# Changing a minibinder one residue at a time

The target is a putative pterin-4-alpha-carbinolamine dehydratase from Aeromicrobium.

Target sequence: MGTRDGWDVSDEALTKTYEFDDFRAAIDFMSRASERIDELDHHPEWTNVYNRVEVRLQSHDVGRVTERDERLAEVLDACASGRTVEPELDTFGHDPADVRRWGVENGLLDDESAPLDQETFTAYHEAALGPR

Starting binder: QRRFGVTYAEAMEMVAEIAFLLLEQYGIKEEDLIITFRWDREGPRMEVNGREFDLEEMERLLEELRRRAQ

Backbone model:
């Protein structure tokens, strides 16, 4: 249960696909995570295709998923959420372009190139509900 | 841990540089480049569009790509 948020679980492996903005972001994620992989001394098998990183975790020495795999899954999730350019946000169903424009107009974003954040989406959503 | 003369991070940096140089030099579309990286008992393994490279082969490929970039 602990590492199953978005991971597919089987007897032999944990698998997950991360999606990023582009190819560079995907490769940068893999590079940043690799230092933590060295610290854990536990290695994934992963495949990059364009903006995606497909990850498979298993413990070959025992032939099954172990706590080491689950710990690595947590570390990878942390790297992806804390080091991606656009982390997964609750959009409330709003169009990011509208939110961005509104955020600039209302002083929450410096300009239209600034990355969107949860604060801006939430503020936009509350404003869209109106002054009821 | 350092095995085979490199860390996982160092090997992954080689993979990343190889990937970027391949895109720059060969006109490969990003969506057509498929890279698998794994590390097993015999060391790091990179696969690029079905072609497998061990550490020595990765080092030679990177050296060649860097030379062409000059």
């Amino acid at each position: 249960m602990g590492t199953r948020d978005g991971w597919d679980v089987s007897d032999e492996a944990l698998t997950k696909t991360y999606e990023f903005d582009d190819f560079r972001a995907a490769i940068d994620f893999m590079s940043r995570a690799s230092e933590r992989i060295d610290e854990l001394d536990h290695h994934p098998e992963w495949t990059n295709v364009y903006n995606r990183v497909e990850v498979r975790l298993q413990s070959h020495d025992v032939g099954r998923v172990t706590e080491r795999d689950e710990r690595l899954a947590e570390v990878l999730d942390a790297c992806a959420s804390g080091r991606t350019v656009e982390p997964e946000l609750d959009t409330f169903g709003h169009d990011p372009a509208d939110v961005r424009r509104w955020g600039v107009e209302n002083g929450l974003l410096d300009d239209e190139s600034a990355p969107l954040d949860q604060e801006t989406f939430t503020a936009y959503h509350e404003a869209a509900l109106g002054p009821r | 841990q350092r095995r085979f003369g490199v860390t996982y991070a160092e090997a992954m940096e080689m993979v990343a540089e190889i990937a970027f140089l391949l895109l720059e030099q060969y006109g490969i579309k990003e969506e057509d480049l498929i890279i698998t990286f794994r590390w097993d008992r015999e060391g790091p393994r990179m696969e690029v569009n079905g072609r497998e490279f061990d550490l020595e082969e990765m080092e030679r490929l990177l050296e060649e790509l860097r030379r062409r970039a000059q």

All structures and binding effects here are computed rather than measured, and they may be mistaken.

## 1. Mutant Q1D

The starting binder is the reference until a mutant outperforms it. Its Q1, on the loop at the beginning of the chain, only grazes target D38. In what direction, if any, would Q1D move predicted binding?

In neither direction, so the reference stays. The aspartate makes no lasting contact with the target, and the glutamine's faint touch seems dispensable.

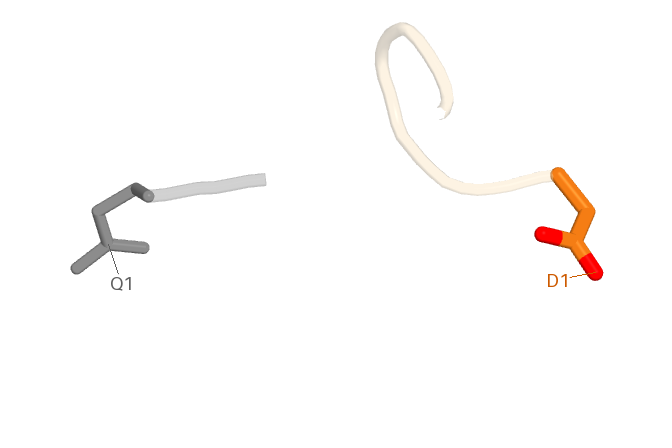
Q1D, with the old binder overlaid on the new pose, the old side chain gray and the new one orange; target residues, blue in these close-ups, are too distant to appear. Dashes in these pictures mark polar contacts in a single prediction; a bond that most other predictions lack is treated as absent in the text.

## 2. Mutant Q1S

Q1S puts a small polar residue in place of the same glutamine, which brushes target D38. Can I order it without worrying about losing binding?

Yes, binding is predicted to improve, and this mutant becomes the reference. The serine has no steady partner on the target, so the contacts do not explain the gain.

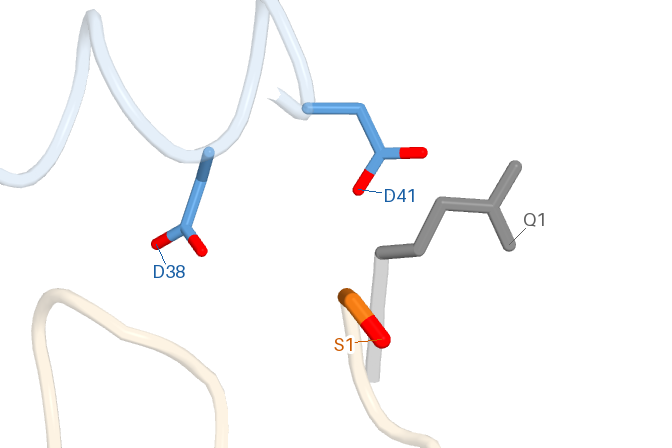
Q1S shown with target D38 and D41.

## 3. Mutant S1Y

Binder S1 has no stable contact with the target. Tell me whether S1Y, which adds a large aromatic ring, affects binding.

It seems to: predicted binding weakens, and serine stays. The tyrosine finds no partner either. This position influences the prediction in a way its contacts leave unexplained.

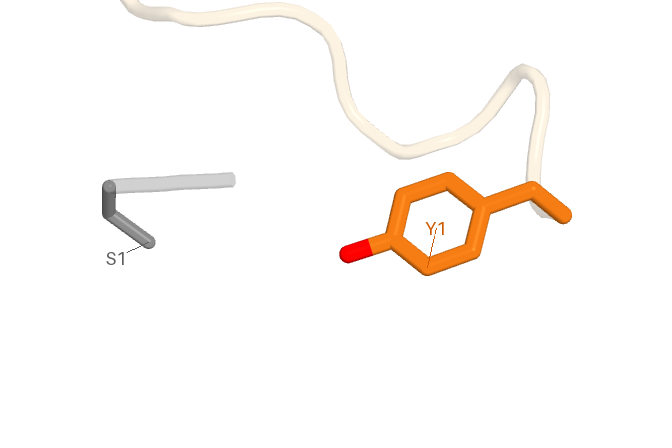
S1Y, with the old binder overlaid on the new pose and no target residue near enough to draw.

## 4. Mutant L33E

Binder L33 lies in a loop, lightly touching target F23, N48, V49 and Y50. Which way, if at all, would L33E shift binding?

Downward, in the prediction, so leucine is kept. The glutamate skims only N48 and V49, losing both aromatic neighbors. A charged group probably suits this largely hydrophobic patch poorly, even where contact is light.

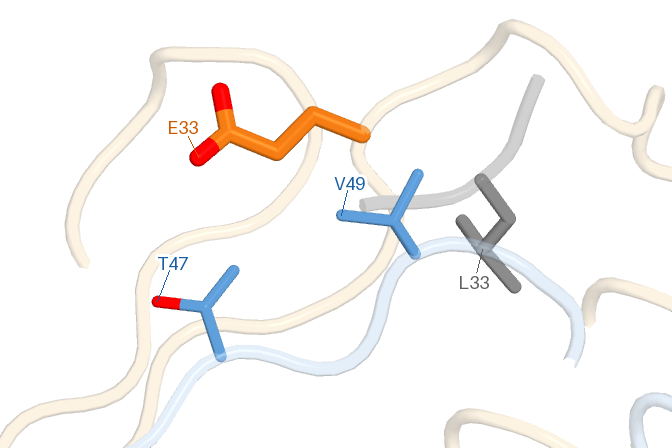
L33E beside target T47 and V49, with the old binder overlaid on the new pose.

## 5. Mutant A19Y

A19, on the binder's first helix, rests against target F23. Could I order A19Y and expect to keep binding intact?

No, binding is predicted to drop, and the change is set aside. The tyrosine reaches target F23, I27 and N48 and hydrogen-bonds to N48. Elsewhere, binder Y8 gains a hydrogen bond to the backbone of target P44, binder T36 meets target E45, and binder A9 leaves target E35. The added contacts do not account for a loss, but the bulky ring may force the helix to sit less comfortably.

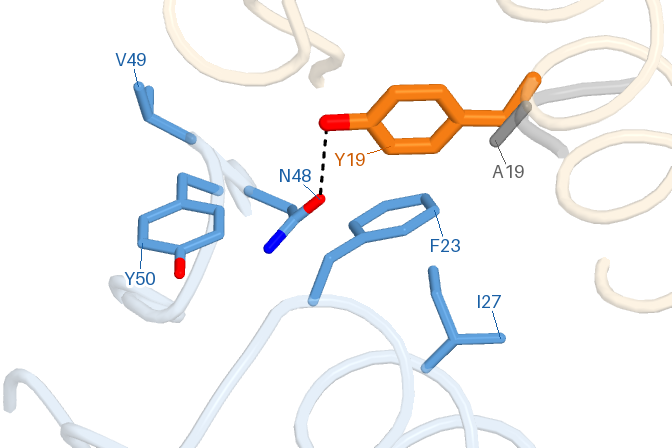
A19Y among target F23, I27, N48, V49 and Y50.

## 6. Mutant I34W

Binder I34 sits just before the first strand and leans on target V49. Tell me whether I34W makes a difference to binding.

It appears to: modelled binding is weaker, so isoleucine remains. The tryptophan still lies against V49 but gains no new partner. Its broad, flat ring may fit that small aliphatic side chain less well.

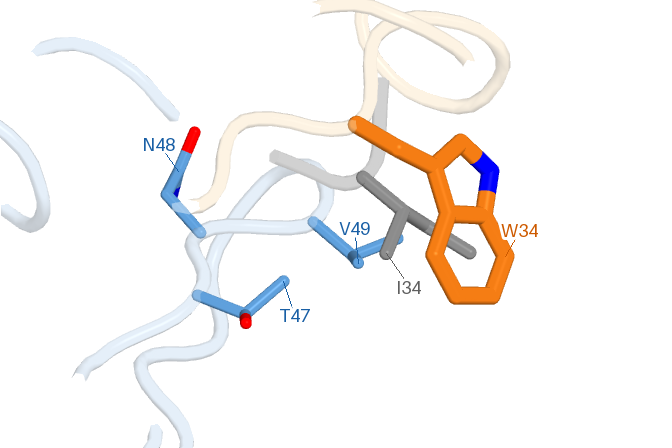
I34W near target T47, N48 and V49.

## 7. Mutant A16G

A16, on the binder's first helix, makes only glancing contact with target I27 and S31. In what direction, if any, would A16G move binding?

Predicted binding stays put, as does the reference. Glycine keeps just a trace of contact with I27. The alanine's methyl group apparently contributes little here.

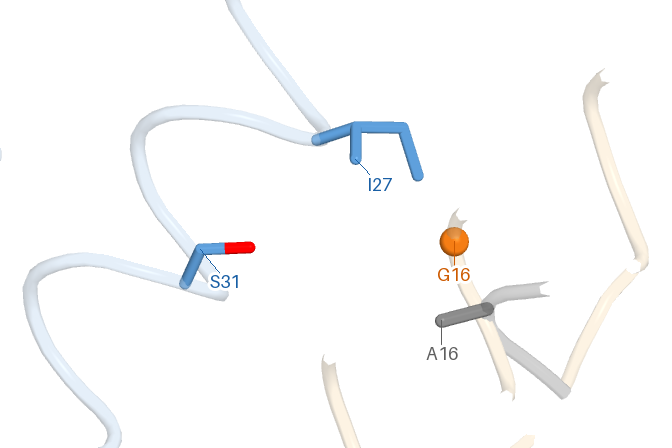
A16G opposite target I27 and S31.

## 8. Mutant F20D

Binder F20, further along that helix, presses against target F23, R24 and I27. Is F20D safe to order if I want to preserve binding?

No, the prediction is for weaker binding, and phenylalanine stays. The aspartate forms a salt bridge with R24, and binder E31 settles against target Y50, but the ring's packing is gone. An exposed ion pair probably cannot make up for uncovering hydrophobic F23 and I27.

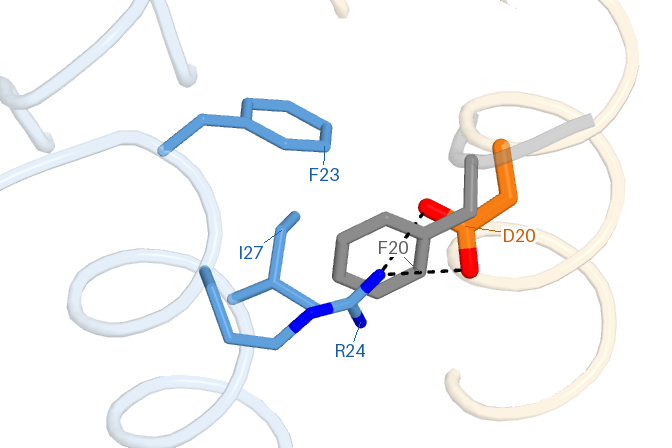
F20D with target F23, R24 and I27.

## 9. Mutant E30D

E30, in a binder loop, lies against the rings of target F23 and Y50. Tell me whether shortening it by one carbon, with E30D, affects binding.

It seems to: computed binding falls, so glutamate is retained. The aspartate touches the same two rings, and binder E31 also comes against Y50. The contacts offer no clear cause, though a shorter chain may bring the charge too near the aromatic surfaces.

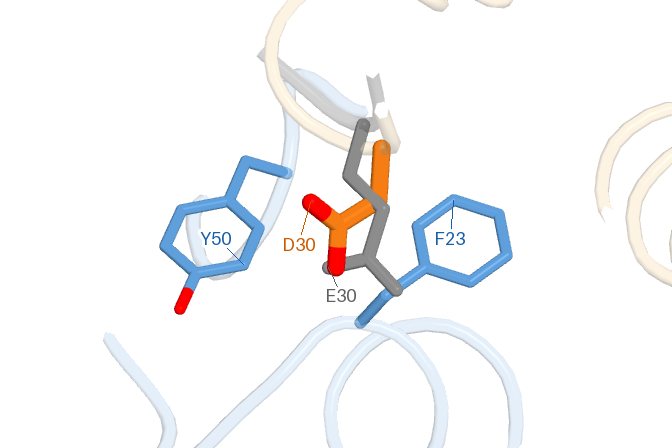
E30D next to target F23 and Y50.

## 10. Mutant I35Y

I35, on the binder's first strand, forms a backbone-to-backbone hydrogen bond with target N48. Where, if anywhere, would I35Y take binding?

Nowhere much: the prediction is about level, and the reference is unchanged. The backbone bond survives, while the tyrosine reaches target F23, I27, M30 and N48 and adds a hydrogen bond to N48. Binder A19 loses its contact with F23, so the ring may partly displace existing packing instead of adding to it.

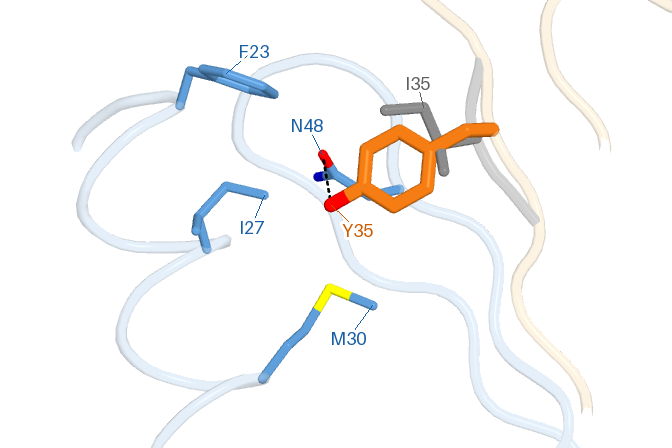
I35Y among target F23, I27, M30 and N48.

## 11. Mutant A16E

Binder A16 just brushes target I27 and S31. Can I order A16E without risking binding?

No, binding is expected to decline, and alanine is kept. The glutamate packs against I27 and hydrogen-bonds to S31, but it also approaches target D28. Repulsion between the two negative charges plausibly outweighs those gains, a cost that neither alanine nor glycine would pay.

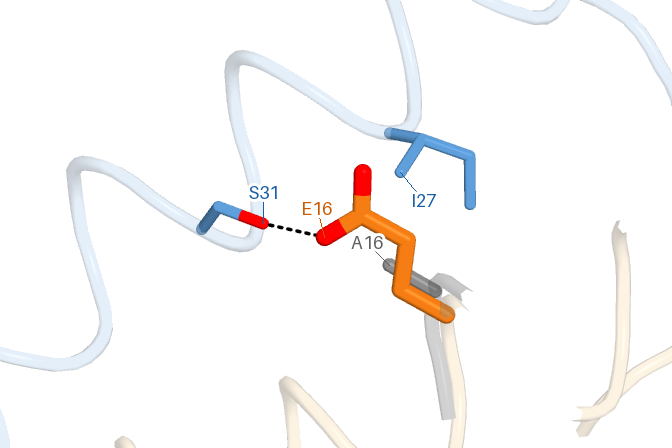
A16E facing target I27 and S31.

## 12. Mutant A19D

The methyl group of binder A19 sits against target F23. Tell me whether A19D alters binding.

It doesn't appear to in the prediction, so the reference stands. The aspartate still touches F23, while other contacts shuffle. Binder Y8 bonds to the backbone of target P44, and binder A16 and T36 meet target I27 and E45, respectively. Binder A9 loses target E35, and binder F20 loses target R24 and I27. These shifts may cancel out. With tyrosine faring worse, position 19 looks more sensitive to bulk than to charge.

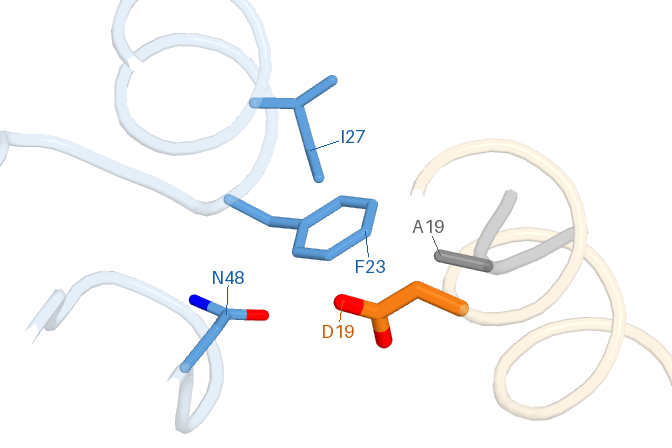
A19D near target F23, I27 and N48.

## 13. Mutant Y8F

Y8, early in the binder's first helix, nestles among target S34, I37, H43, P44 and W46. It hydrogen-bonds to W46 and, through its backbone, to target D38. In what direction, if any, would Y8F move binding?

Upward, by the prediction, making this mutant the reference. Phenylalanine keeps all five packing partners and the D38 bond, giving up the bond to W46. Binder M12 now reaches W46, while binder F37 stops packing against it and binder A19 leaves target F23. The pocket seems to value the ring itself, and the hydroxyl's bond may not have repaid the cost of removing it from water.

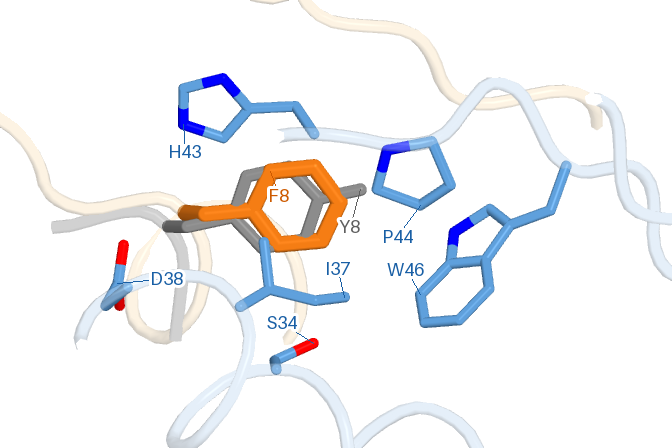
Y8F surrounded by target S34, I37, D38, H43, P44 and W46.

## 14. Mutant I34T

Binder I34 rests on target V49. I34T keeps the branched shape in a smaller, more polar side chain. Can I order it without worrying about binding?

No, predicted binding drops sharply, and isoleucine stays. The threonine still touches V49, and binder T36 gains packing against target T47, so the contacts alone do not explain so large a loss. Threonine probably covers the valine less fully and brings a hydroxyl to a hydrophobic spot.

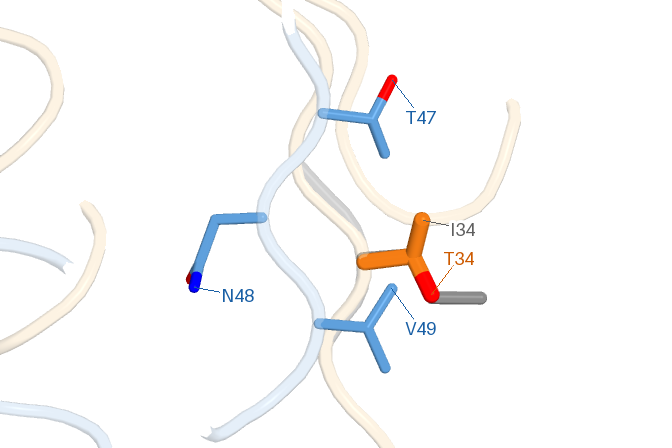
I34T alongside target T47, N48 and V49.

## 15. Mutant T36V

T36, on the binder's first strand, packs against target E45 and hydrogen-bonds to target T47. Tell me whether T36V affects binding.

It seems to, strongly: predicted binding is much weaker, so threonine is retained. The valine lies against T47 but loses both the hydrogen bond and the E45 contact, although binder F37 regains packing against target W46. Since valine is nearly the same shape as threonine, the missing hydroxyl is the likely cause.

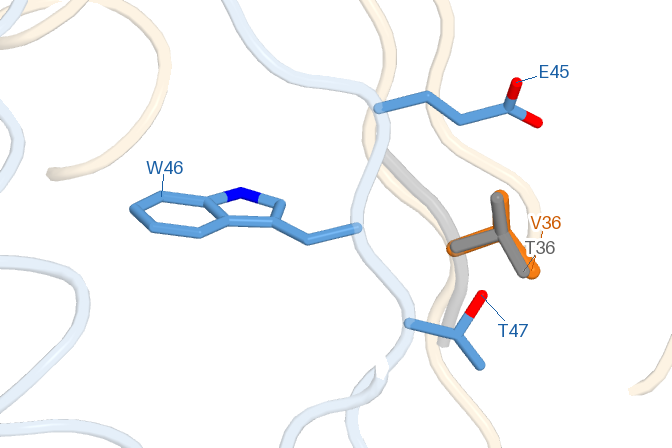
T36V across from target E45, W46 and T47.

## 16. Mutant F20L

The ring of binder F20 covers target F23, R24 and I27. Which way, if any, would F20L push binding?

Neither way: predicted binding holds, and the reference keeps phenylalanine. Leucine packs only against F23, but binder A16 closes in on I27. Read alongside F20D, this suggests that hydrophobic cover matters more here than an aromatic ring.

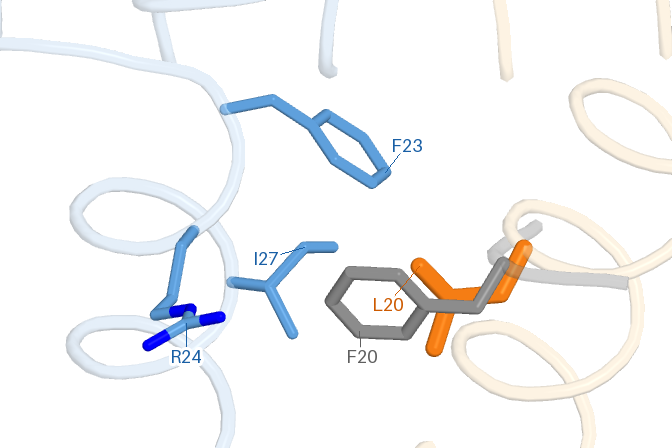
F20L beside target F23, R24 and I27.

## 17. Mutant I34Y

Binder I34 still has target V49 as its packing partner. Could I order I34Y with no fear of losing binding?

No, the model predicts a loss, and the change is not adopted. The tyrosine stays on V49, and binder T36 adds packing against target T47. Tryptophan, threonine and tyrosine all keep the V49 contact yet fare worse, which suggests a need for isoleucine's particular size and aliphatic character.

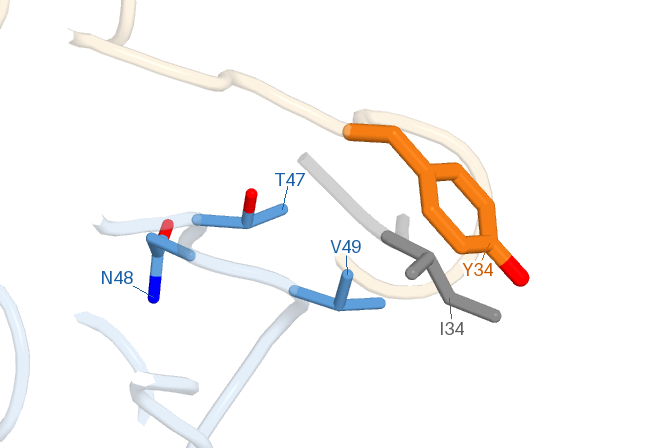
I34Y with target T47, N48 and V49.

## 18. Mutant M12Q

M12, a helical turn beyond binder F8, lies against target M30, S34 and W46. Tell me whether M12Q affects binding.

It seems to: predicted binding improves, and this mutant becomes the reference. Glutamine keeps the M30 and W46 packing, lets go of S34 and adds a hydrogen bond to W46. Binder A16 gains target I27, while binder E30 loses target F23. Being about as long as methionine, glutamine probably fills similar space while giving W46 a polar partner, which it lost with Y8F.

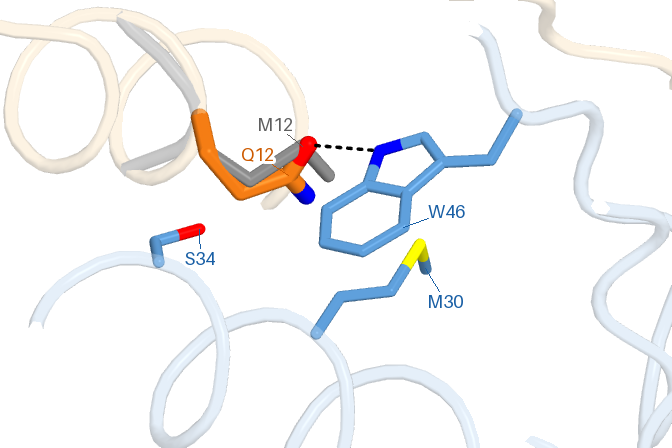
M12Q near target M30, S34 and W46, with the old binder overlaid on the new pose.

## What the predictions favor

The best design carries Q1S, Y8F and M12Q. It is predicted to bind far better than the starting binder, and its modelled interface is a confident one.

Final binder: SRRFGVTFAEAQEMVAEIAFLLLEQYGIKEEDLIITFRWDREGPRMEVNGREFDLEEMERLLEELRRRAQ

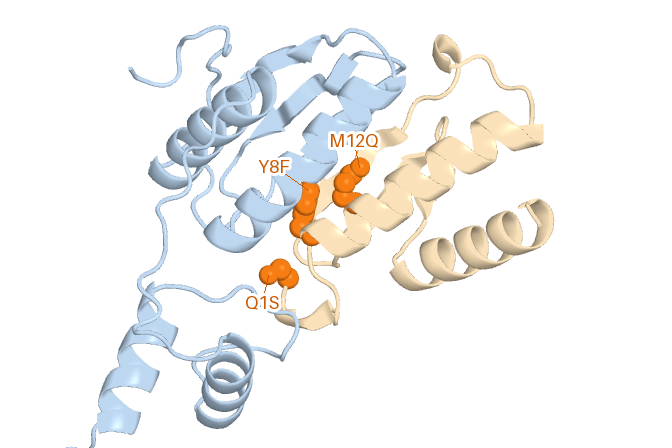
The whole final complex, with the target pale blue, the binder pale orange and the side chains that differ from the start as orange spheres.

Along the binder's first helix, the predictions favor phenylalanine at 8, in the pocket formed by target S34, I37, H43, P44 and W46, and glutamine at 12 to pack and hydrogen-bond against W46. Binder residues 7 to 9 also hydrogen-bond to target D38. Position 20 prefers a hydrophobic residue, phenylalanine or leucine, against target F23, while 16 and 19 do well with small side chains.

The binder's first strand pairs with the target through backbone bonds, from binder I35 to target N48 and from binder F37 to target W46. Binder R38 and W39 extend the contact to target E45 and H43. The strongest predicted preferences are isoleucine at 34, against target V49, and threonine at 36, bonded to target T47. The loops favor leucine at 33, glutamate over aspartate at 30 and, for unclear reasons, serine at 1.

The predictions argue against large rings at binder positions 1, 19 and 34, acidic replacements at 16, 20 and 33, a small polar residue at 34, and removing the hydroxyl at 36.